# Side-chain changes in a minibinder against Pal

The target was Pal from Thermodesulfobacteriota, a peptidoglycan-associated lipoprotein of the bacterial cell envelope. The site lay along one helix and its neighboring loops.

Target sequence, possibly a single domain: MQSTPAPEPRSLTESEIREQQRKQVQREVGNMIFFAFNSYELTPESRNILSTKADSLKKYSLFNLVIEGHCDERGTSEYNLALGERRAKASQQFLNHLGVAGERLTVVSCGKERPQDTGHSEAAWSKNRRDEFKIQN

Starting binder, 74 residues: GMSPSEQEQLLGDLIMRLAEAREEGDKERVEELKEEIIENAPEEEKEAIRKLLSNEDFDLAELFEIIDKYFANQ

This is the structural model for those sequences.
């Protein structure tokens, strides 16, 4: 009974290293923040989460971030499109204040069109009132 | 009097009601809410808001941009 040692891993190409970094940064910045009904105010918890994202984005200066604002189903599509934009802009402005250059941050509003949970209860709605954070490209 | 934070919340509520009235097609209520928004807007922004609201096709995002920029500087 014999096992062979595992072969040594080959050297990564520059493209593979960049993709590993992208995945790492996405893990570091990808957790969502949440909002109260009809609000775009950043809670202390959200500010702490955003501060951690700012640290990662400053460490990995080659990556840009898309901030998506989302709402629960209540209210009109027009109003929620605007509210989603305000939520995403709140995150953008806070990150910019912490030293992430504005040209690295893109704001998108999805309004109420992309729910995390399609239920009609506070349990569902609280999951939908959120910003999502995606490394661009 | 009304604090800047209370004024901002009131304007947000009025804008939410405006969007509801527009979706319902209630043109009389839309005009009433436009007047309430102008009356409660910061004095410095009333003319810009009045001009924006005179356009039948105004965008709520444009209205919120004026309001949010003002209150960010308070």
């Amino acid at each position: 009974m014999q096992s062979t040692p595992a072969p040594e891993p080959r050297s990564l190409t520059e493209s593979e290293i960049r993709e590993q970094q992208r995945k790492q940064v996405q893990r570091e910045v990808g957790n969502m923040i949440f909002f109260a009904f009809n609000s775009y105010e950043l809670t202390p918890e959200s500010r702490n989460i955003l501060s951690t994202k700012a640290d990662s984005l400053k460490k990995y200066s080659l990556f840009n971030l898309v901030i998506e604002g989302h709402c629960d189903e209540r209210g009109t599509s027009e109003y929620n499109l605007a509210l989603g934009e305000r939520r995403a802009k709140a995150s953008q402005q806070f990150l910019n204040h912490l030293g992430v250059a504005g040209e690295r941050l893109t704001v998108v509003s999805c309004g109420k069109e992309r729910p995390q949970d399609t239920g009609h209860s506070e349990a569902a709605w609280s999951k939908n009132r959120r910003d999502e954070f995606k490394i661009q490209n | 009097g009304m604090s800047p934070s209370e004024q901002e919340q009131l304007l947000g509520d009025l804008i939410m009601r405006l969007a509801e009235a527009r979706e319902e097609g209630d043109k009389e209520r839309v005009e009433e809410l436009k007047e309430e928004i102008i009356e409660n807007a910061p004095e410095e922004e009333k003319e810009a808001i009045r001009k924006l609201l005179s356009n039948e096709d105004f965008d709520l995002a444009e209205l919120f941009e004026i309001i949010d920029k003002y209150f960010a500087n308070q």

The binder's helices 1 and 4 faced the target's helical residues E78, Y79, A82 and R86, and its loop residues Y40 and T76. All structures and effects on binding were computed, and none was tested experimentally. Each design was made from the best one so far, the incumbent, and compared with it.

## 1. D68W

The binder's D68, on helix 4, formed a salt bridge with the target's R86. D68W was predicted to render the binder less potent, so the incumbent stayed. The pose shifted, and tryptophan lay against the target's Y40 and R86. Added contacts elsewhere apparently could not repay the lost charge pair.

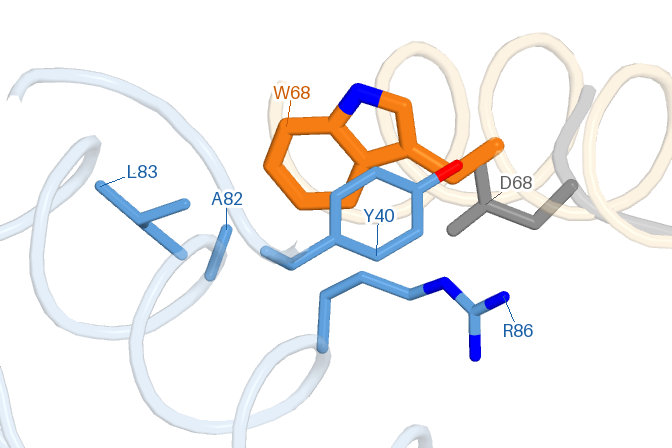
D68W near the target's Y40 and R86, with the old side chain gray, the new one orange and target residues blue. These views use one predicted model apiece and draw its polar contacts as dashes; the description keeps to bonds found in a majority of the models.

## 2. R22N

On binder helix 1, R22 paired with the target's E78. With R22N in place, the binder was expected to bind far worse, and the change was dropped. No reliable pose emerged. Short, neutral asparagine probably lacked the reach and charge that this glutamate needed.

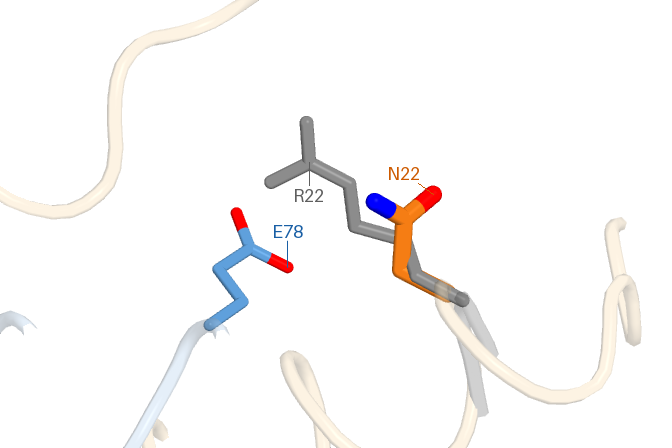
R22N beside the target's E78, overlaid on the incumbent's pose.

## 3. E20S

The binder's E20, on helix 1, only grazed the target's T76. Bearing E20S, the binder was predicted to bind far less strongly, and the incumbent remained. The complex could not be modeled with confidence. So faint an original contact did not explain the loss.

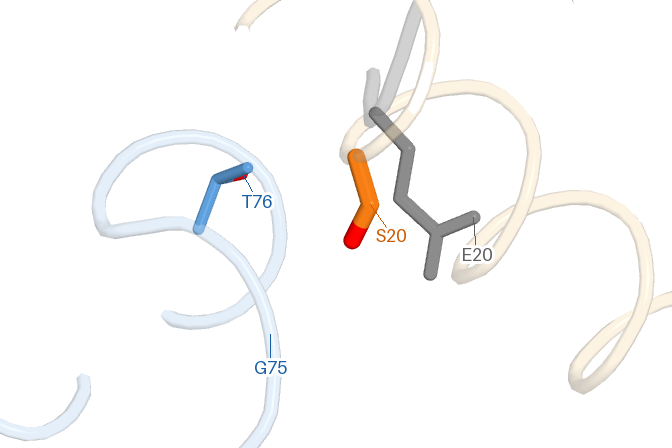
E20S near the target's G75 and T76.

## 4. E23K

E23, further along binder helix 1, rested against the target's T76. E23K rendered the binder far less potent in the prediction and was discarded. Its placement became uncertain. A positive charge may have suited this loop poorly, although no salt bridge had been broken.

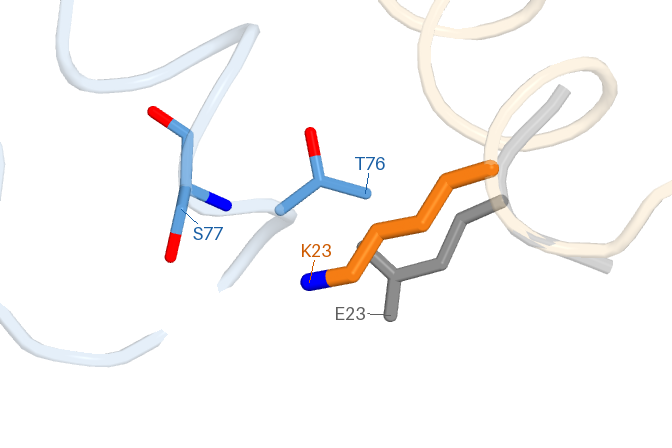
E23K by the target's T76 and S77, overlaid on the incumbent's pose.

## 5. E8Q

Early in binder helix 1, E8 hydrogen-bonded to the target's Y40. With E8Q in place, modeled binding was worse, and the change was not kept. Glutamine preserved the bond, and the binder's S5, I15 and M16 gained contacts. These interactions left the decline unexplained.

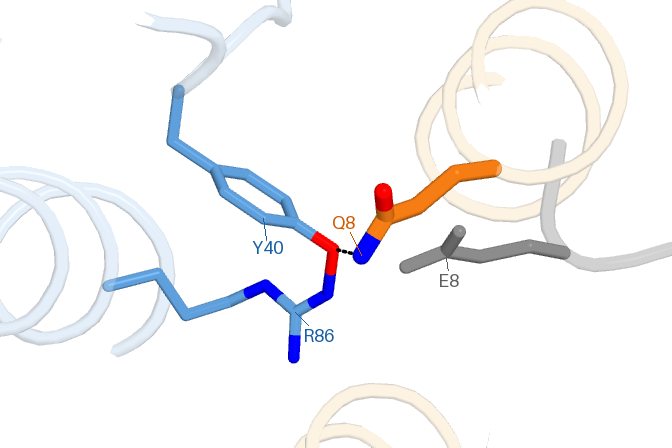
E8Q with the target's Y40 and R86.

## 6. A61F and F64P

On binder helix 4, A61 brushed the target's A82 and E85, while F64 lay across its Y79, A82 and R86. Bearing A61F and F64P, the binder was predicted to bind less strongly, and both were dropped. It docked differently, with F61 against the target's E73 and H120, and P64 against its R74 and G75. Proline may have disturbed the helix, but the two effects could not be separated.

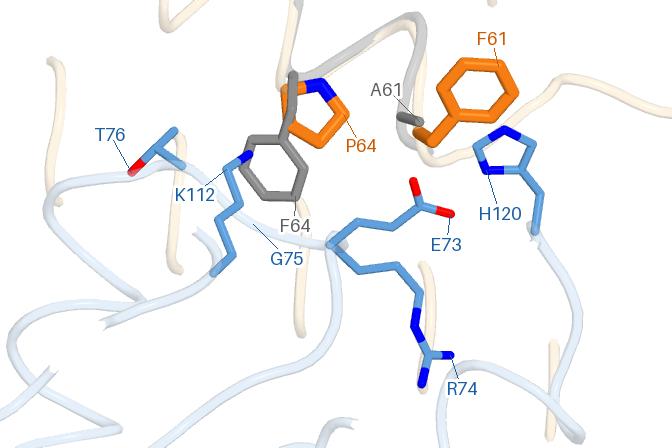
A61F and F64P near the target's E73, R74, G75 and H120, with the old binder overlaid on the new pose.

## 7. M16W and F64E

The binder's M16, on helix 1, touched the target's Y79, as did F64 from helix 4. M16W and F64E together rendered the binder far less potent by prediction, so the incumbent held. No dependable pose was found. Tryptophan may have been too bulky, or glutamate too costly to bury against a largely nonpolar patch.

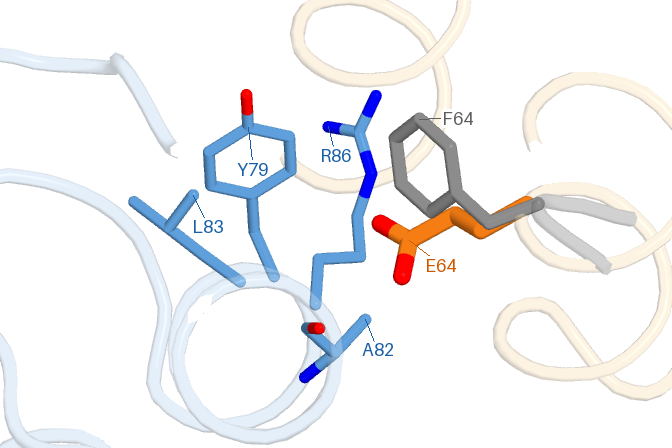
F64E among the target's Y79, A82, L83 and R86, overlaid on the incumbent's pose.

## 8. D68Y

The binder's D68 still held its salt bridge to the target's R86. With D68Y in place, the binder was expected to bind worse, and aspartate was retained. Tyrosine, like tryptophan, leaned on the target's Y40 and R86. The two aromatic replacements suggested that a complementary charge was worth more here than a ring.

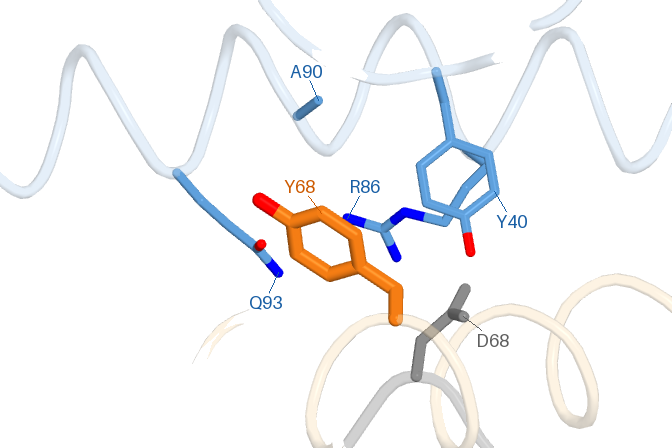
D68Y near the target's Y40 and R86.

## 9. F64L

The binder's F64 covered the target's Y79, A82 and R86. Bearing F64L, the binder was predicted to bind more strongly and became the incumbent. Leucine met those residues only lightly, but helix 1 gained contacts: the G12 backbone hydrogen-bonded to the target's Y79, I15 touched the same tyrosine, and M16 reached the target's F37. A smaller hydrophobic side chain probably let helix 1 settle closer.

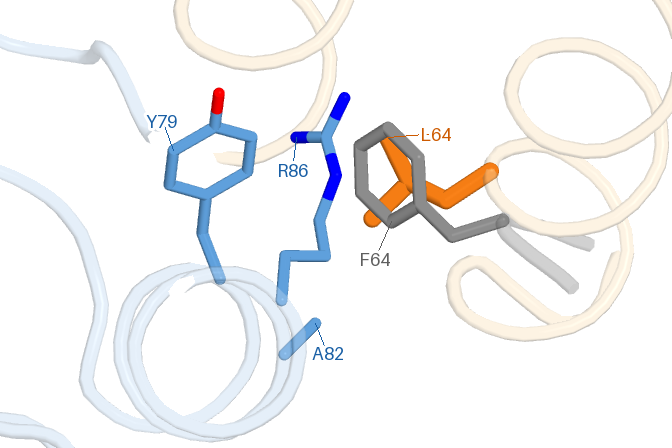
F64L facing the target's Y79, A82 and R86.

## 10. M16D

The binder's M16 now nestled among the target's F37, N38 and Y79. M16D was predicted to render the binder far less potent and was rejected. The model gave no trustworthy arrangement. Aspartate presumably removed nonpolar surface and brought a charge into an aromatic environment that could not compensate for it.

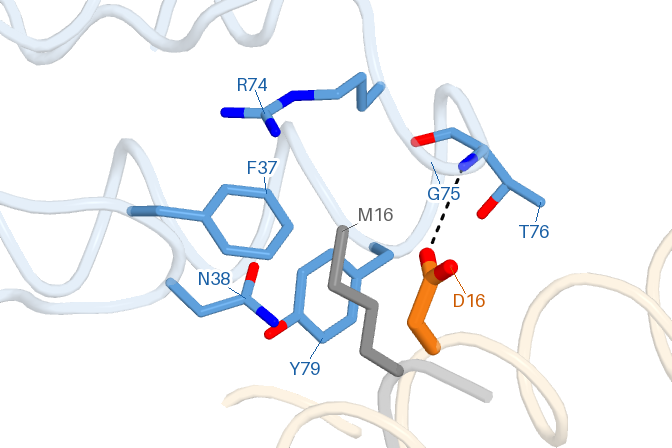
M16D among the target's F37, N38 and Y79.

## 11. M16F

The same binder methionine, against the target's F37, N38 and Y79, was changed to phenylalanine. With M16F in place, predicted binding was far better, and this design became the incumbent. F16 contacted the target's F37, R74, G75 and Y79. The binder's A19 and L64 also settled against Y79, though D68 lost its packing with the target's R86. A flat, rigid ring probably filled the space between the loops and the tyrosine better than flexible methionine.

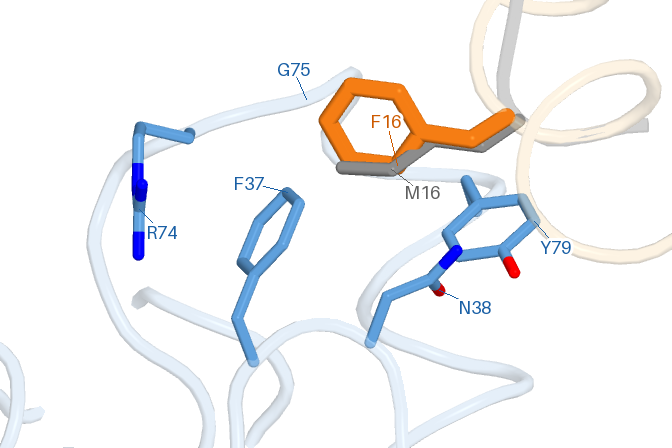
M16F among the target's F37, R74, G75 and Y79.

## 12. A19R

A19, on binder helix 1, sat against the target's Y79. Bearing A19R, the binder was expected to bind far less strongly, so alanine stayed. The pose could not be established. A gap that suited a methyl group likely had no room for long, charged arginine.

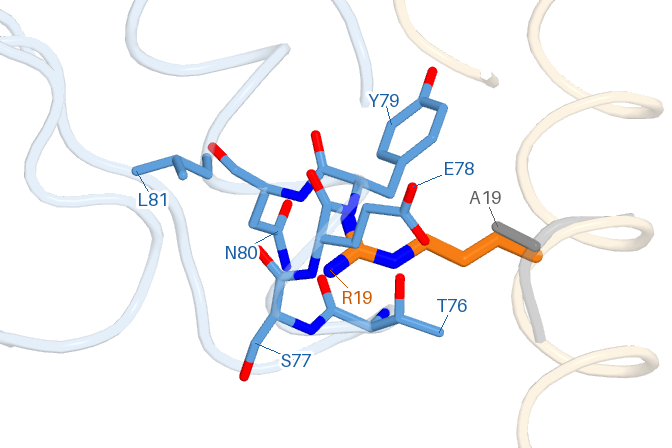
A19R near the target's T76, E78 and Y79, overlaid on the incumbent's pose.

## 13. D13Q

D13, also on binder helix 1, made glancing contact with the target's N38. D13Q rendered the binder far less potent in the model and was set aside. Glutamine touched N38 just as lightly. Its extra length may have mattered, but the contacts showed no cause.

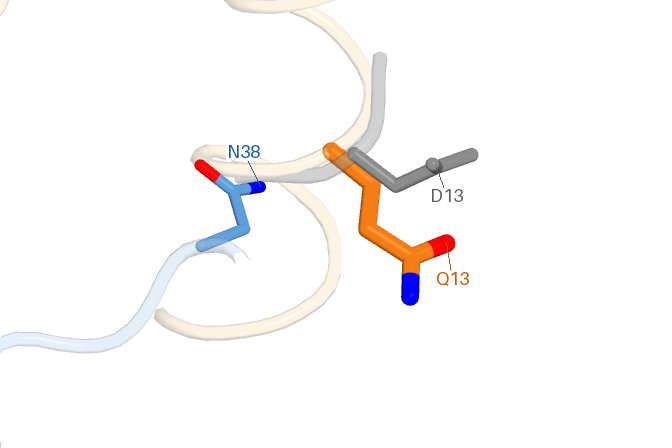
D13Q beside the target's N38.

## 14. G12M and L60F

The binder's G12, on helix 1, made a backbone hydrogen bond to the target's N38. Its L60, on helix 4, lay against the target's E78 and Y79. With G12M and L60F in place, the binder was predicted to bind better, and both changes entered the incumbent.

M12 kept the backbone bond and added side-chain contact with the target's N38 and Y40, while F60 retained leucine's partners. The binder's Q9 gained a hydrogen bond to the N38 backbone, and its L64 met the target's A82. The binder's D68 regained packing with R86 but lost a hydrogen bond to Y40. Replacing glycine could both fill a gap and steady the helix, although neither change was tested alone.

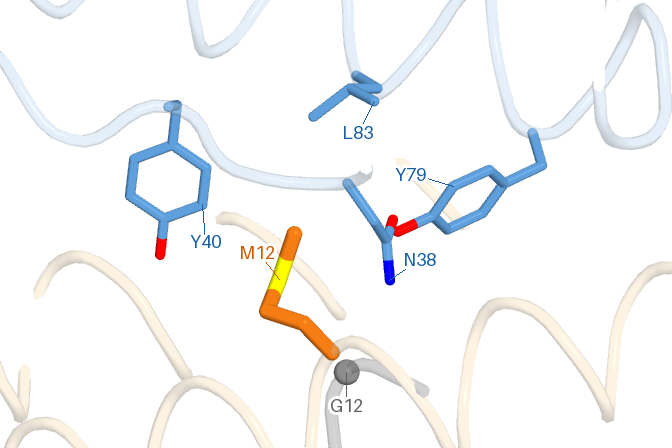
G12M near the target's N38, Y40 and Y79.

## 15. E8Q and F60V

The binder's E8 hydrogen-bonded to the target's Y40, and its F60 rested on the target's E78 and Y79. Bearing E8Q and F60V, the binder had about the same predicted strength, and the incumbent stood. Both new residues kept their predecessors' partners. Hydrogen bonds appeared elsewhere, but the binder's D59 came near the target's like-charged E78. Position 60 seemed not to require a ring, unless opposing effects had canceled.

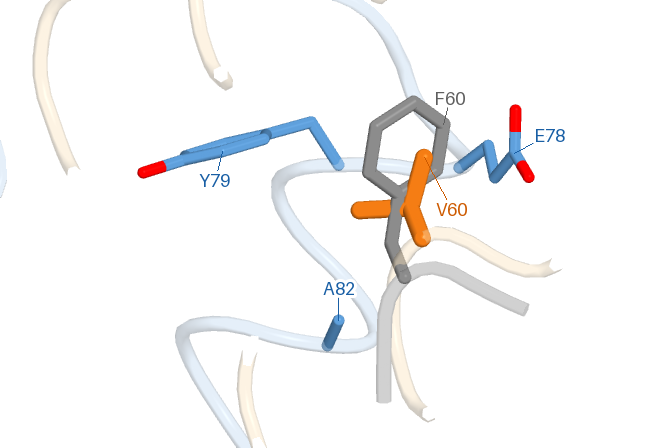
F60V against the target's E78 and Y79.

## 16. M12V

The binder's M12 lay against the target's N38 and Y40, with a backbone bond to N38. M12V left the binder neither more nor less potent by prediction and was not adopted. Valine preserved these interactions, and the binder's E8 gained packing with Y40. A compact nonpolar side chain was apparently enough to cover this loop.

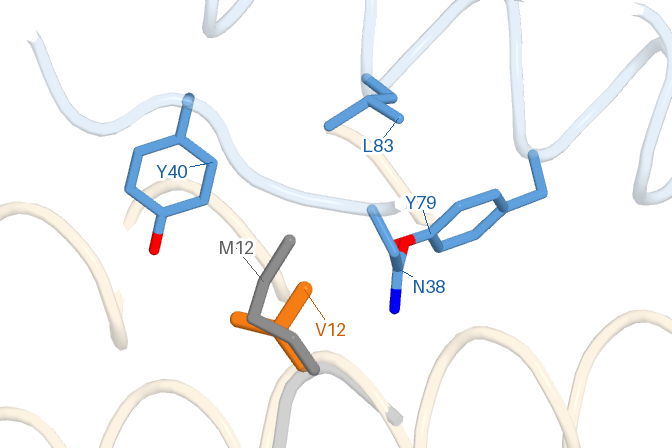
M12V beside the target's N38 and Y40.

## 17. E8S and E65S

The binder's E8 bonded to the target's Y40, while E65, on binder helix 4, leaned on the target's R86. With E8S and E65S in place, expected binding was about the same, and the incumbent was kept. S8 made no lasting contact and S65 only skimmed R86, while the binder's D68 gained a hydrogen bond to Y40. Both glutamates looked dispensable here, perhaps because D68 compensated.

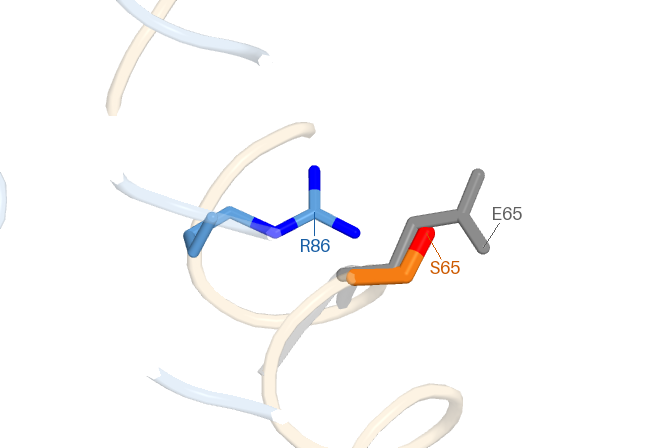
E65S beside the target's R86.

## 18. E8L

The binder's E8, hydrogen-bonded to the target's Y40, was changed to leucine. Bearing E8L, the binder was predicted to bind with essentially unchanged strength, so glutamate stayed. Leucine lay against the target's Y40 and E41. The binder's S5, E65 and D68 gained polar interactions, while its L64 lost contact with the target's Y79. These gains and losses may have balanced out.

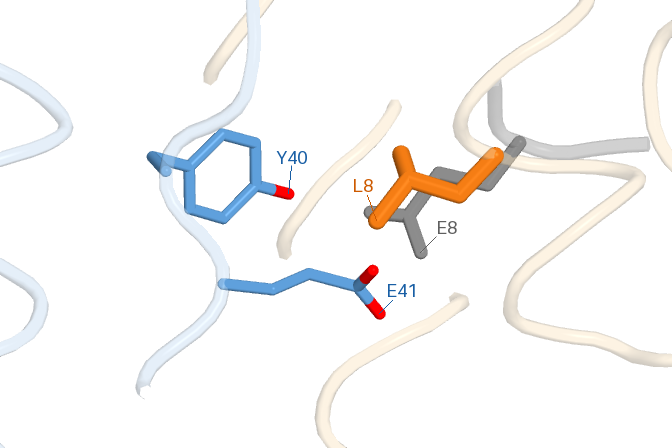
E8L near the target's Y40 and E41.

## 19. D13S and E20S

The binder's D13 now hydrogen-bonded to the target's N38, and its E20 grazed the target's G75 and T76. D13S and E20S together left predicted potency about the same and were not carried forward. The serines only brushed N38 and T76, respectively, and the binder's Q9 lost its bond to the N38 backbone. E20S had been very costly in the starting binder. The improved interface may have cushioned it, though D13S could also have contributed.

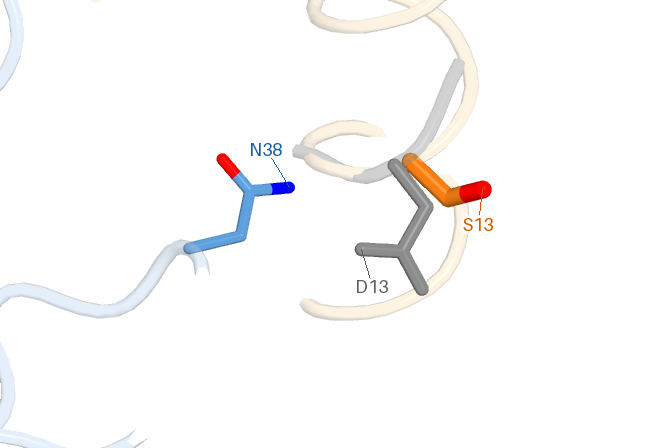
D13S beside the target's N38.

## The best design and what Pal wants

Design 14 was the best overall, carrying G12M, M16F, L60F and F64L. It had a confidently modeled interface and was predicted to bind far better than the starting binder.

Final sequence: GMSPSEQEQLLMDLIFRLAEAREEGDKERVEELKEEIIENAPEEEKEAIRKLLSNEDFDFAELLEIIDKYFANQ

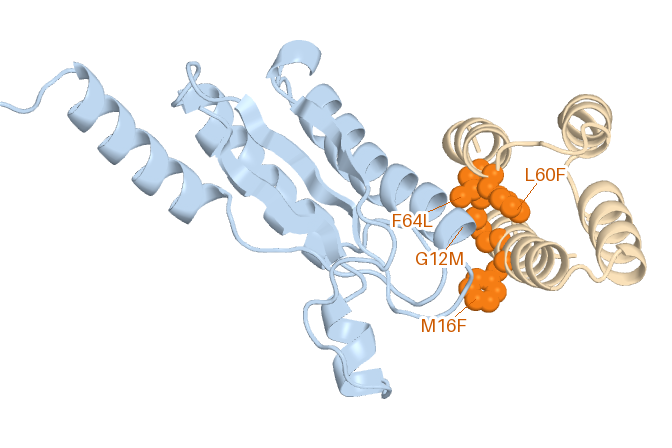
The final complex, with the target pale blue, the binder pale orange and side chains that differ from the start as orange spheres.

The predictions favored a nonpolar cluster around the target's Y79, formed by the binder's I15, F16, A19, F60 and L64. Position 16 did best with phenylalanine, which also reached the target's F37, R74 and G75. Alanine suited position 19, and leucine outperformed phenylalanine at 64. Positions 12 and 60 improved as a pair but looked flexible in size: methionine or valine served at 12, and valine at 60 was tolerated alongside E8Q.

Around that cluster, the models favored complementary charges, with the binder's R22 facing the target's E78 and its D68 facing R86. They also preferred glutamate to lysine at binder position 23, beside the target's T76. Binder positions 8, 20 and 65 tolerated changes in the improved interface, though changes at 8 and 20 had been costly in the starting binder. Position 13 accepted serine alongside E20S, whereas glutamine had fared very poorly.

The predictions argued against aspartate at binder position 16, arginine at 19, asparagine at 22 and aromatic rings at 68. Proline and glutamate at 64 were also suspect, though each was tried only with another change. Overall, they favored a closely fitted hydrophobic center with both flanking salt bridges intact.